User: What are the sequences?

Reply: The target, a DUF4286 family protein from Chloroflexota: MAKWLLLVHTECTDPAREAEFNQWYDKTHLPDVLETPGFVRAIRYVNTDPEAVPGKFLAAYEIETEDIERTMATLRERLAKLKEAGRYSDLLVRVSWAVYREISSLTG

The starting binder, a nanobody: QVQLQESGGGLVQAGGSLRLSCAVSGIIFSDYAMYWYRQAPGKQRELVAIIGDFGATGYADSAKGRFTISRDNTKNTVYLQMDNLKPEDTAVYYCNARFNRGDYWGQGTQVTVSS

Here is the predicted structure of the unmutated complex.
């Protein structure tokens, strides 16, 4: 099974509501995304130097699929429906995202 | 070719209102976060307002409660409604579109607020 990483760099539009943003992300958004076939794990990070790389927060999704094009198309369709259903925060800005294919690994 | 064209600037008396528009072509507009910046003579460019690709909004403290950013993805246009204008709002206003490696700027529109 081919392995992939989706990285999504994000920001919250209102620093005073950052706790609300993170709670929504963790309790609602990550589970919604993980229901997408092929998504197996999600981890969130805070950027310790946002001046060096834009995006204070990072969502990293591990994906296992033989057809990444179809998997990403399914994700996009699901995200559109989730937004229409009112499941998106009014604080979310996506600054960038990209998909990486795993080419090697080492476990210690 | 990516183009961002601001319009709607001008001269207005303090307490008045203006609505800025920024028409965008050459990108998939719905993928981009949109920003309004301003720059007064001799000062650094500063962020005024942001609207995310999914419609989340944010404002600088100087703009909160007076300015409203919005977008219309069917017209590839972002707007800045500016109410209760003050002389310190006098500046060139720029729109900016960012997503991934895309970072595009308009040429700016002058807003002048007289007392």
């Amino acid at each position: 099974m081919a392995k992939w990483l989706l990285l999504v760099h994000t920001e919250c539009t209102d620093p005073a509501r950052e706790a609300e943003f993170n709670q929504w992300y963790d309790k609602t958004h990550l589970p919604d995304v993980l229901e997408t076939p092929g998504f197996v794990r999600a981890i969130r990070y805070v950027n310790t130097d946002p001046e060096a790389v834009p995006g204070k927060f990072l969502a990293a999704y591990e994906i296992e699929t033989e057809d990444i094009e179809r998997t990403m198309a399914t994700l996009r369709e699901r995200l559109a429906k989730l937004k229409e259903a009112g499941r998106y925060s009014d604080l979310l800005v996506r600054v960038s995202w990209a998909v990486y294919r795993e080419i090697s690994s080492l476990t210690g | 070719q990516v183009q961002l064209q601001e319009s709607g600037g001008g001269l207005v008396q303090a307490g008045g209102s203006l609505r800025l528009s920024c028409a965008v072509s050459g990108i998939i507009f719905s993928d981009y976060a949109m920003y309004w910046y301003r720059q007064a003579p001799g000062k650094q460019r500063e962020l005024v307002a942001i609207i995310g690709d999914f419609g989340a909004t944010g404002y600088a403290d100087s703009a909160k409660g007076r300015f409203t950013i919005s977008r219309d993805n069917t017209k590839n246009t972002v707007y800045l409604q500016m109410d209760n204008l003050k002389p310190e709002d006098t500046a060139v206003y720029y729109c900016n579109a960012r997503f991934n490696r895309g970072d595009y700027w308009g040429q700016g529109t002058q807003v002048t607020v007289s007392s």

User: Where does it sit?

Reply: The binder's CDR2 and CDR3 loops meet a target strand running from Leu92 to Trp97. CDR2 also reaches the target's helical Lys83 and loop residues including Thr13, Tyr88 and Asp90. Numbering is sequential along each chain, not an antibody scheme. All structures and binding effects here are computed, not measured.

User: What do the binder substitutions Tyr35→Ala in CDR1 and Ile50→Leu in CDR2 do?

Reply: Predicted affinity falls sharply. Ile50 rests against the target's Val93, which Tyr35 grazes, but the mutant cannot be placed reliably. Either change might remove support there. The starting design remains the running best.

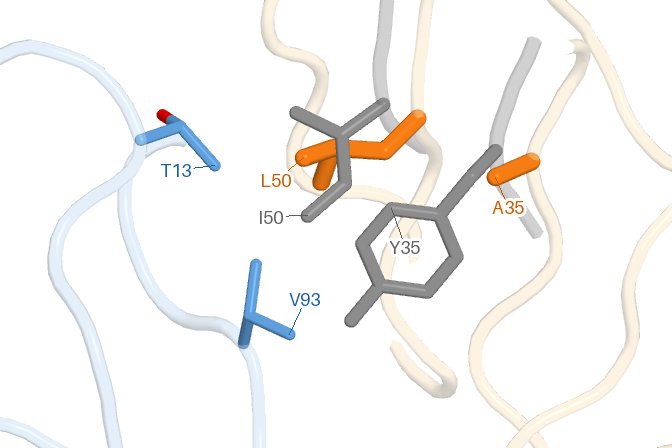
Tyr35→Ala and Ile50→Leu near Thr13 and Val93, with old side chains gray, new ones orange and target residues blue. Only one of the repeated predictions is pictured each time, with dashes for its possible hydrogen bonds; only those that persist from model to model count as bonds in the text.

User: And Phe54→Met in CDR2?

Reply: Predicted affinity is essentially unchanged. Both side chains lie against the target's Lys83, Tyr88 and Arg94, and Met54 adds a hydrogen bond to Lys83's backbone. A flexible hydrophobic chain can apparently replace the ring, but Phe54 stays.

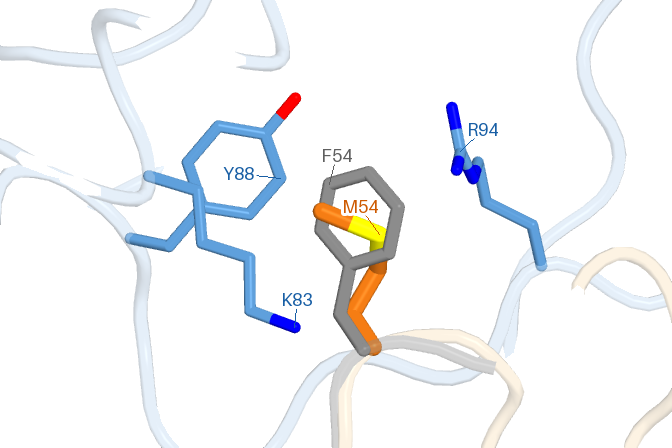
Phe54→Met beside the target's Lys83, Tyr88 and Arg94.

User: What about Asp53→Ser in CDR2 with Asn100→Gly in CDR3?

Reply: The pair is predicted to diminish binding greatly and is dropped. Asp53 forms a salt bridge with the target's Arg94. Asn100 pairs backbone to backbone with the target's Val95, touches Ser96 and hydrogen-bonds to Trp97's backbone. Shortening both may remove two anchors, though the mutant's placement is uncertain.

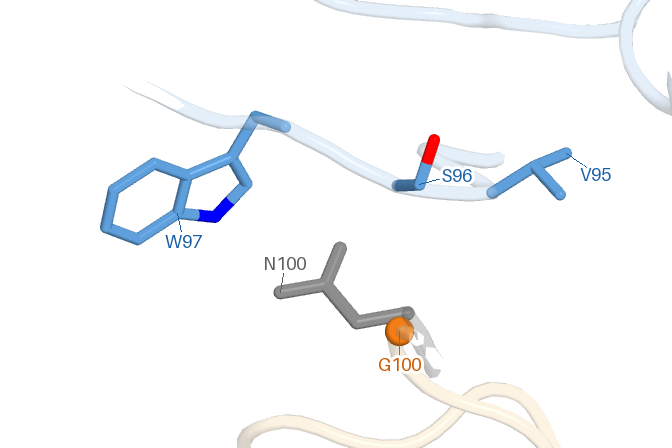
Asn100→Gly, laid onto the earlier pose, near the target's Val95, Ser96 and Trp97.

User: How does Asn100→Gln fare?

Reply: Predicted affinity falls, so Asn100 stays. Glutamine carries the same amide one carbon farther out and keeps the same contacts with the target's Val95, Ser96 and Trp97, leaving the decline unexplained.

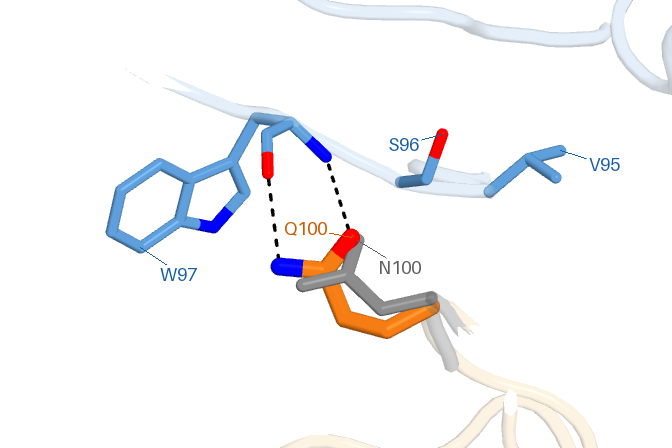
Asn100→Gln beside the target's Val95, Ser96 and Trp97.

User: And Asn100→Leu?

Reply: This mutant is set aside after a steep fall in predicted affinity. No dependable binding arrangement emerges. Leucine is close to asparagine in size but lacks the amide, which probably supplies the hydrogen bond to the target's Trp97 backbone.

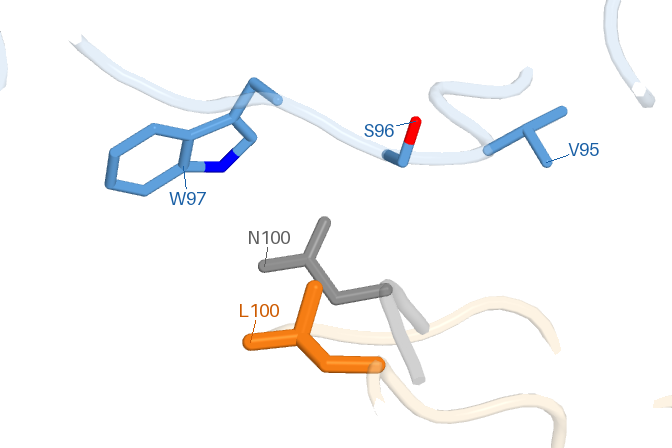
Asn100→Leu, laid onto the earlier pose, near the target's Val95, Ser96 and Trp97.

User: What happens with Asp53→Gln and Thr57→His in CDR2?

Reply: Together they are predicted to boost binding, giving a new running best. Gln53 trades the salt bridge for packing against the target's Arg94 and a hydrogen bond to its backbone. Position 57 loses a backbone hydrogen bond to the target's Thr13, with histidine only brushing Thr13 and Asp90. The binder's Phe54 gains contact with Leu92, and Phe99 with Arg94 and Val95, while Ala56 leaves Asp90. A closer fit along the strand may explain the gain, but neither substitution can be credited alone.

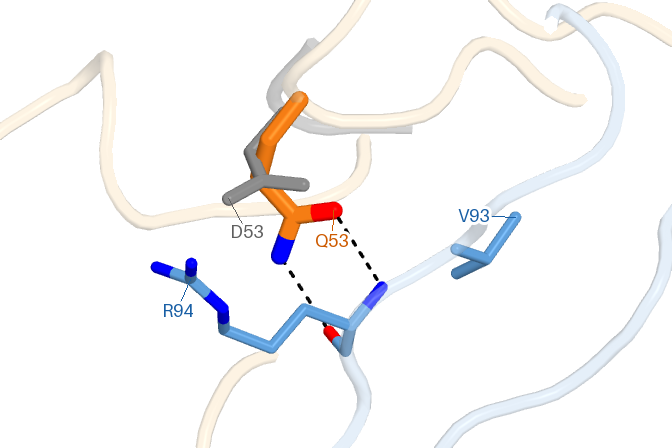
Asp53→Gln beside the target's Val93 and Arg94.

User: What does Asn100→Gln do in this background?

Reply: It is predicted to diminish binding and is not kept. Position 100 retains its contacts, but the neighboring Phe99 loses touch with the target's Trp97, which may contribute.

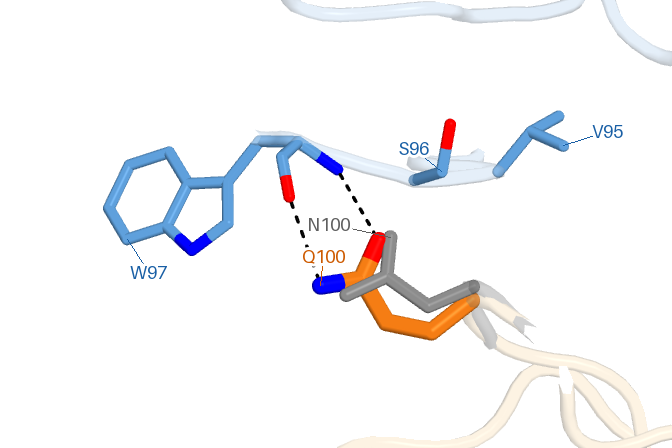
Asn100→Gln with the target's Val95, Ser96 and Trp97.

User: What about Phe54→Tyr?

Reply: Predicted affinity falls heavily, so Phe54 remains. Tyrosine keeps the ring's contacts with the target's Lys83, Tyr88, Leu92 and Arg94, and adds a hydrogen bond to Arg94. These contacts do not account for the loss; an extra hydrogen bond is no guarantee of improvement.

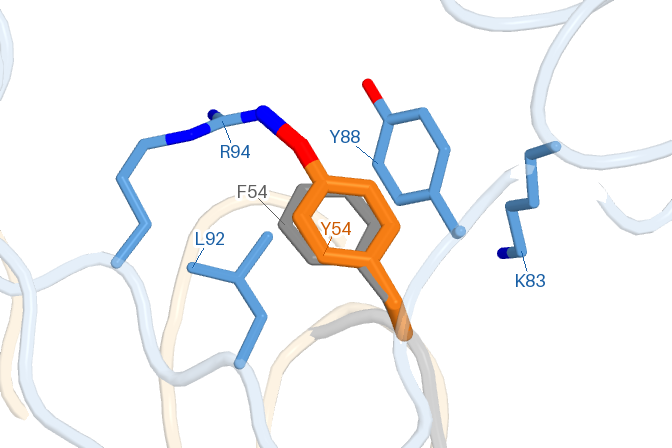
Phe54→Tyr among the target's Lys83, Tyr88, Leu92 and Arg94.

User: And Ala56→Gly in CDR2?

Reply: Predicted affinity rises, and this becomes the running best. Alanine sits against the target's Leu91 and Leu92, whereas glycine makes a backbone-to-backbone hydrogen bond with Asp90. Losing the methyl group may let the loop approach or bend more freely. The binder's Phe54 also reaches Asp90, although it loses Arg94, Ile50 loses Val93 and Phe99 loses Ser96.

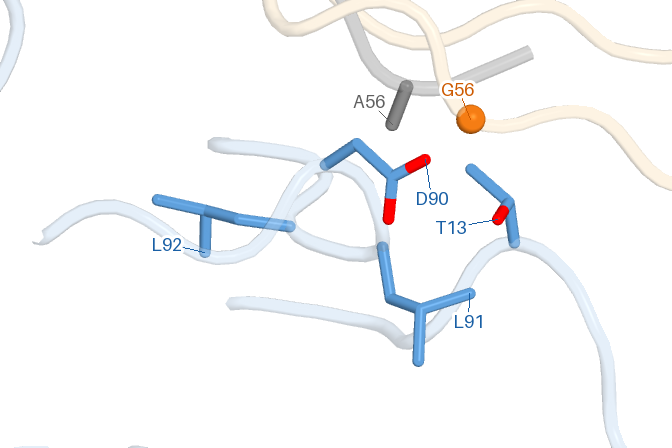
Ala56→Gly near the target's Thr13, Asp90, Leu91 and Leu92.

User: How about Phe99→Arg in CDR3?

Reply: That is predicted to diminish binding severely, and Phe99 stays. The ring lies against the target's Arg94, while Arg99 merely skims Val95 and Trp97. Lost packing and repulsion between two arginines are plausible causes.

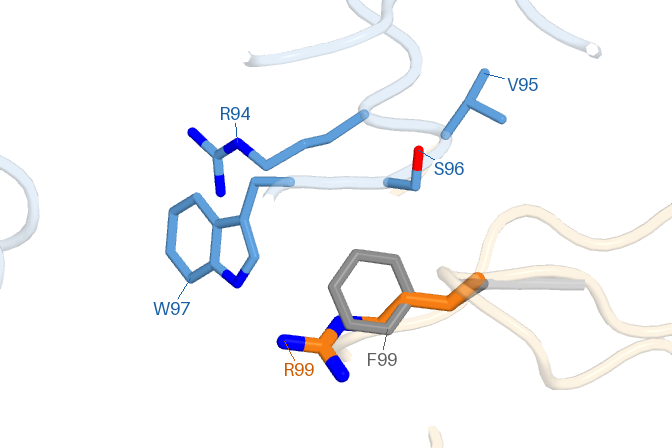
Phe99→Arg near the target's Arg94, Val95, Ser96 and Trp97.

User: What does Asn100→Gln do with Gly56 present?

Reply: Here predicted affinity rises, and Gln100 joins the running best. Its contacts with the target's Val95, Ser96 and Trp97 match asparagine's, so they do not explain the reversal. Gly56 is the only sequence difference from the previous attempt, suggesting that a change in CDR2 can alter what suits CDR3.

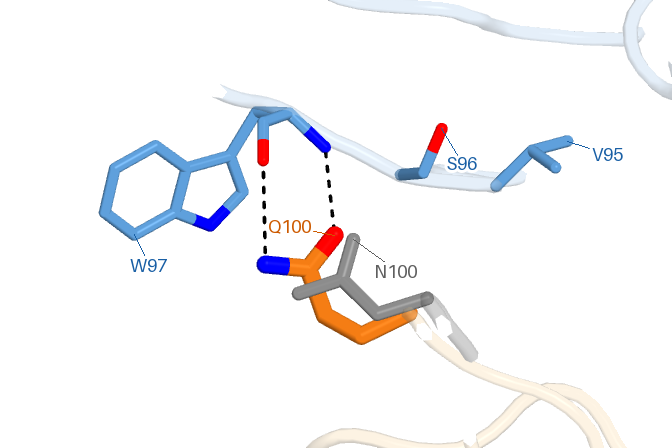
Asn100→Gln alongside the target's Val95, Ser96 and Trp97.

User: And Phe54→Tyr together with Gly58→Asn in CDR2?

Reply: The combination is predicted to boost binding, and both are carried forward. Tyr54 touches the same target residues as phenylalanine does in the current model: Lys83, Tyr88, Asp90, Leu92 and Arg94. Where Gly58 scarcely meets the target's Thr13, Asn58 hydrogen-bonds to its backbone and nestles against Thr13 and Asp14. That foothold could explain the gain, but neither substitution is tested alone in this background.

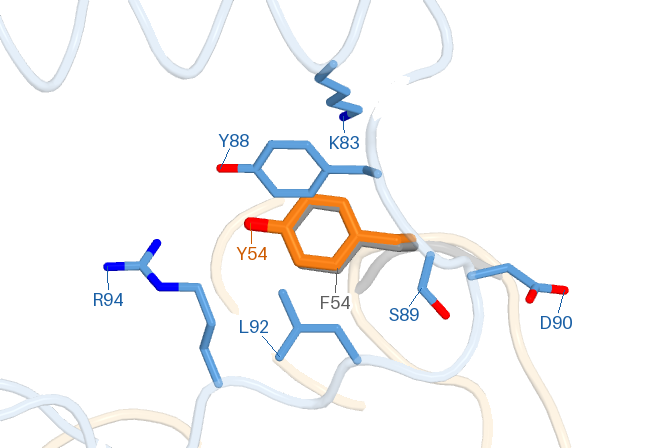
Phe54→Tyr among the target's Lys83, Tyr88, Asp90, Leu92 and Arg94.

User: What about Ala33→Gly in CDR1 with Gly52→Asn in CDR2?

Reply: Predicted affinity falls a long way, and neither is kept. Position 33 loses its faint contact with the target's Val93. Where Gly52 only grazes the target's Thr13, Leu92 and Val93, asparagine presses against them and hydrogen-bonds to the Asp90 and Leu92 backbones. However, the binder's Gln53 loses packing with Arg94, and Tyr54 with Asp90 and Arg94. The added bulk may displace the loop, though Gly33 could share responsibility.

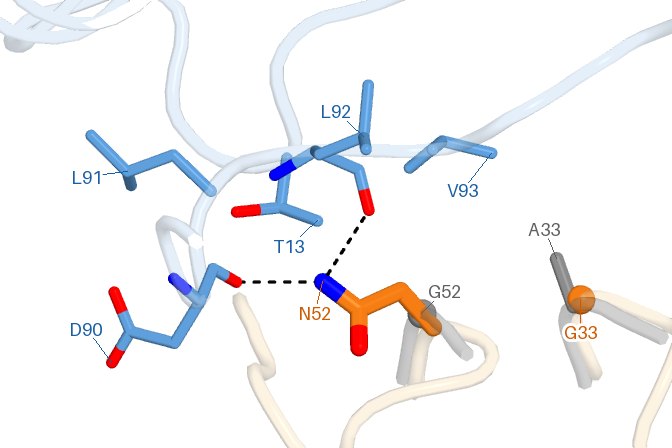
Ala33→Gly and Gly52→Asn near the target's Thr13, Asp90, Leu92 and Val93.

User: How do Tyr54→Thr and Asn58→Thr fare?

Reply: A large fall in predicted affinity leaves the running best unchanged. Thr54 keeps the target's Lys83 and Tyr88 and hydrogen-bonds to Ser89's backbone, but loses Asp90, Leu92 and Arg94. Thr58 still touches the target's Thr13 and Asp14, without the hydrogen bond. The binder's Gly56 loses its Asp90 bond and Gln100 its packing with Trp97, though Phe99 gains Val95. Threonine may be too short at either position.

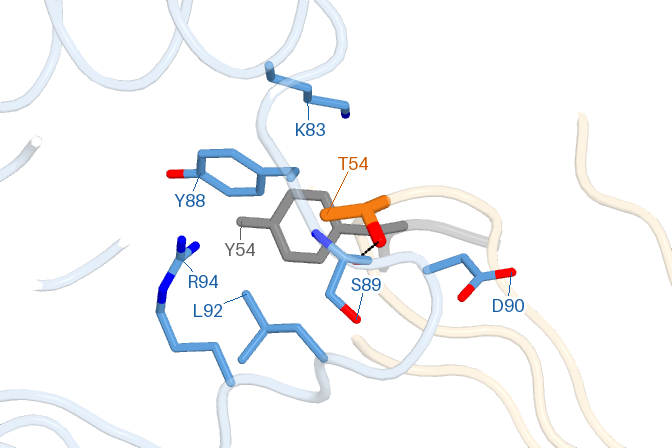
Tyr54→Thr near the target's Lys83, Tyr88, Ser89, Leu92 and Arg94.

User: And Gln53→Asn with Tyr54→Lys?

Reply: They are predicted to diminish binding drastically and are discarded. The mutant has no trustworthy placement, so explanations are tentative. Asparagine may fall short of the target's Arg94 backbone, while lysine replaces a broad ring with a positive charge near the target's Lys83 and Arg94.

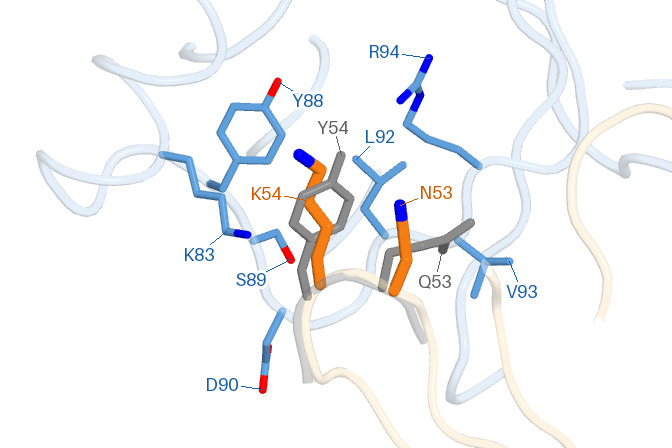
Gln53→Asn and Tyr54→Lys, laid onto the earlier pose, near the target's Lys83, Tyr88, Val93 and Arg94.

User: What about Tyr54→Glu with Gln100→Leu?

Reply: Predicted affinity falls steeply, so the running best stands. Glu54 keeps most of the ring's contacts and forms salt bridges with the target's Lys83 and Arg94. Leu100 retains the target's Val95 and Ser96 but loses both packing and hydrogen bonding with Trp97. Leucine's earlier result makes it a suspect, although burying glutamate's charge could also be costly.

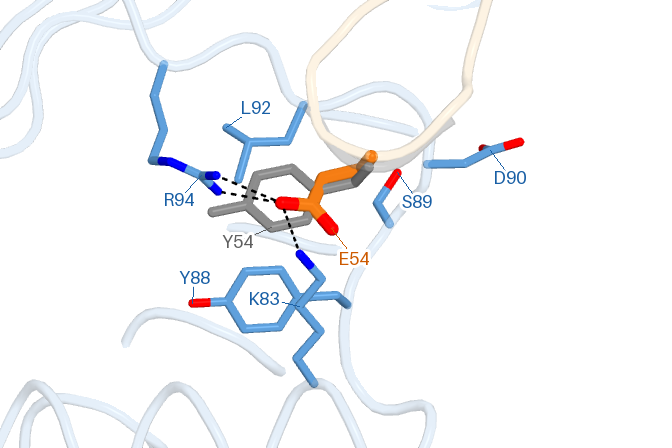
Tyr54→Glu among the target's Lys83, Tyr88, Asp90, Leu92 and Arg94.

User: Which design is best overall?

Reply: The one carrying Asp53→Gln, Phe54→Tyr, Ala56→Gly, Thr57→His, Gly58→Asn and Asn100→Gln. Its predicted affinity is far above the starting design's, and its interface is modelled with confidence.

Its sequence: QVQLQESGGGLVQAGGSLRLSCAVSGIIFSDYAMYWYRQAPGKQRELVAIIGQYGGHNYADSAKGRFTISRDNTKNTVYLQMDNLKPEDTAVYYCNARFQRGDYWGQGTQVTVSS

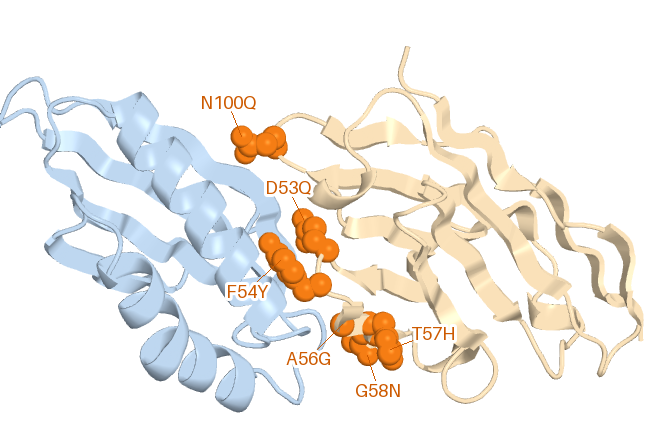
The final complex, with the target pale blue, the binder pale orange and side chains that differ from the start as orange spheres.

User: What does this target want from a binder?

Reply: The predictions favor hydrogen bonds to the target's backbone: from the binder's Gln53 to Arg94, Gly56 to Asp90, Asn58 to Thr13, and an amide residue at 100 to Val95 and Trp97. They also favor a large uncharged side chain at binder position 54, against the target's Lys83, Tyr88, Leu92 and Arg94, and phenylalanine at 99, against Arg94 and Trp97. Tyr54 and Gln100 appear in improved mutants only in certain backgrounds.

They disfavor arginine at 99 and leucine at 100. Evidence from paired substitutions also cautions against short or charged residues at 54, bulk at 52, and disturbing the binder's Tyr35 and Ile50.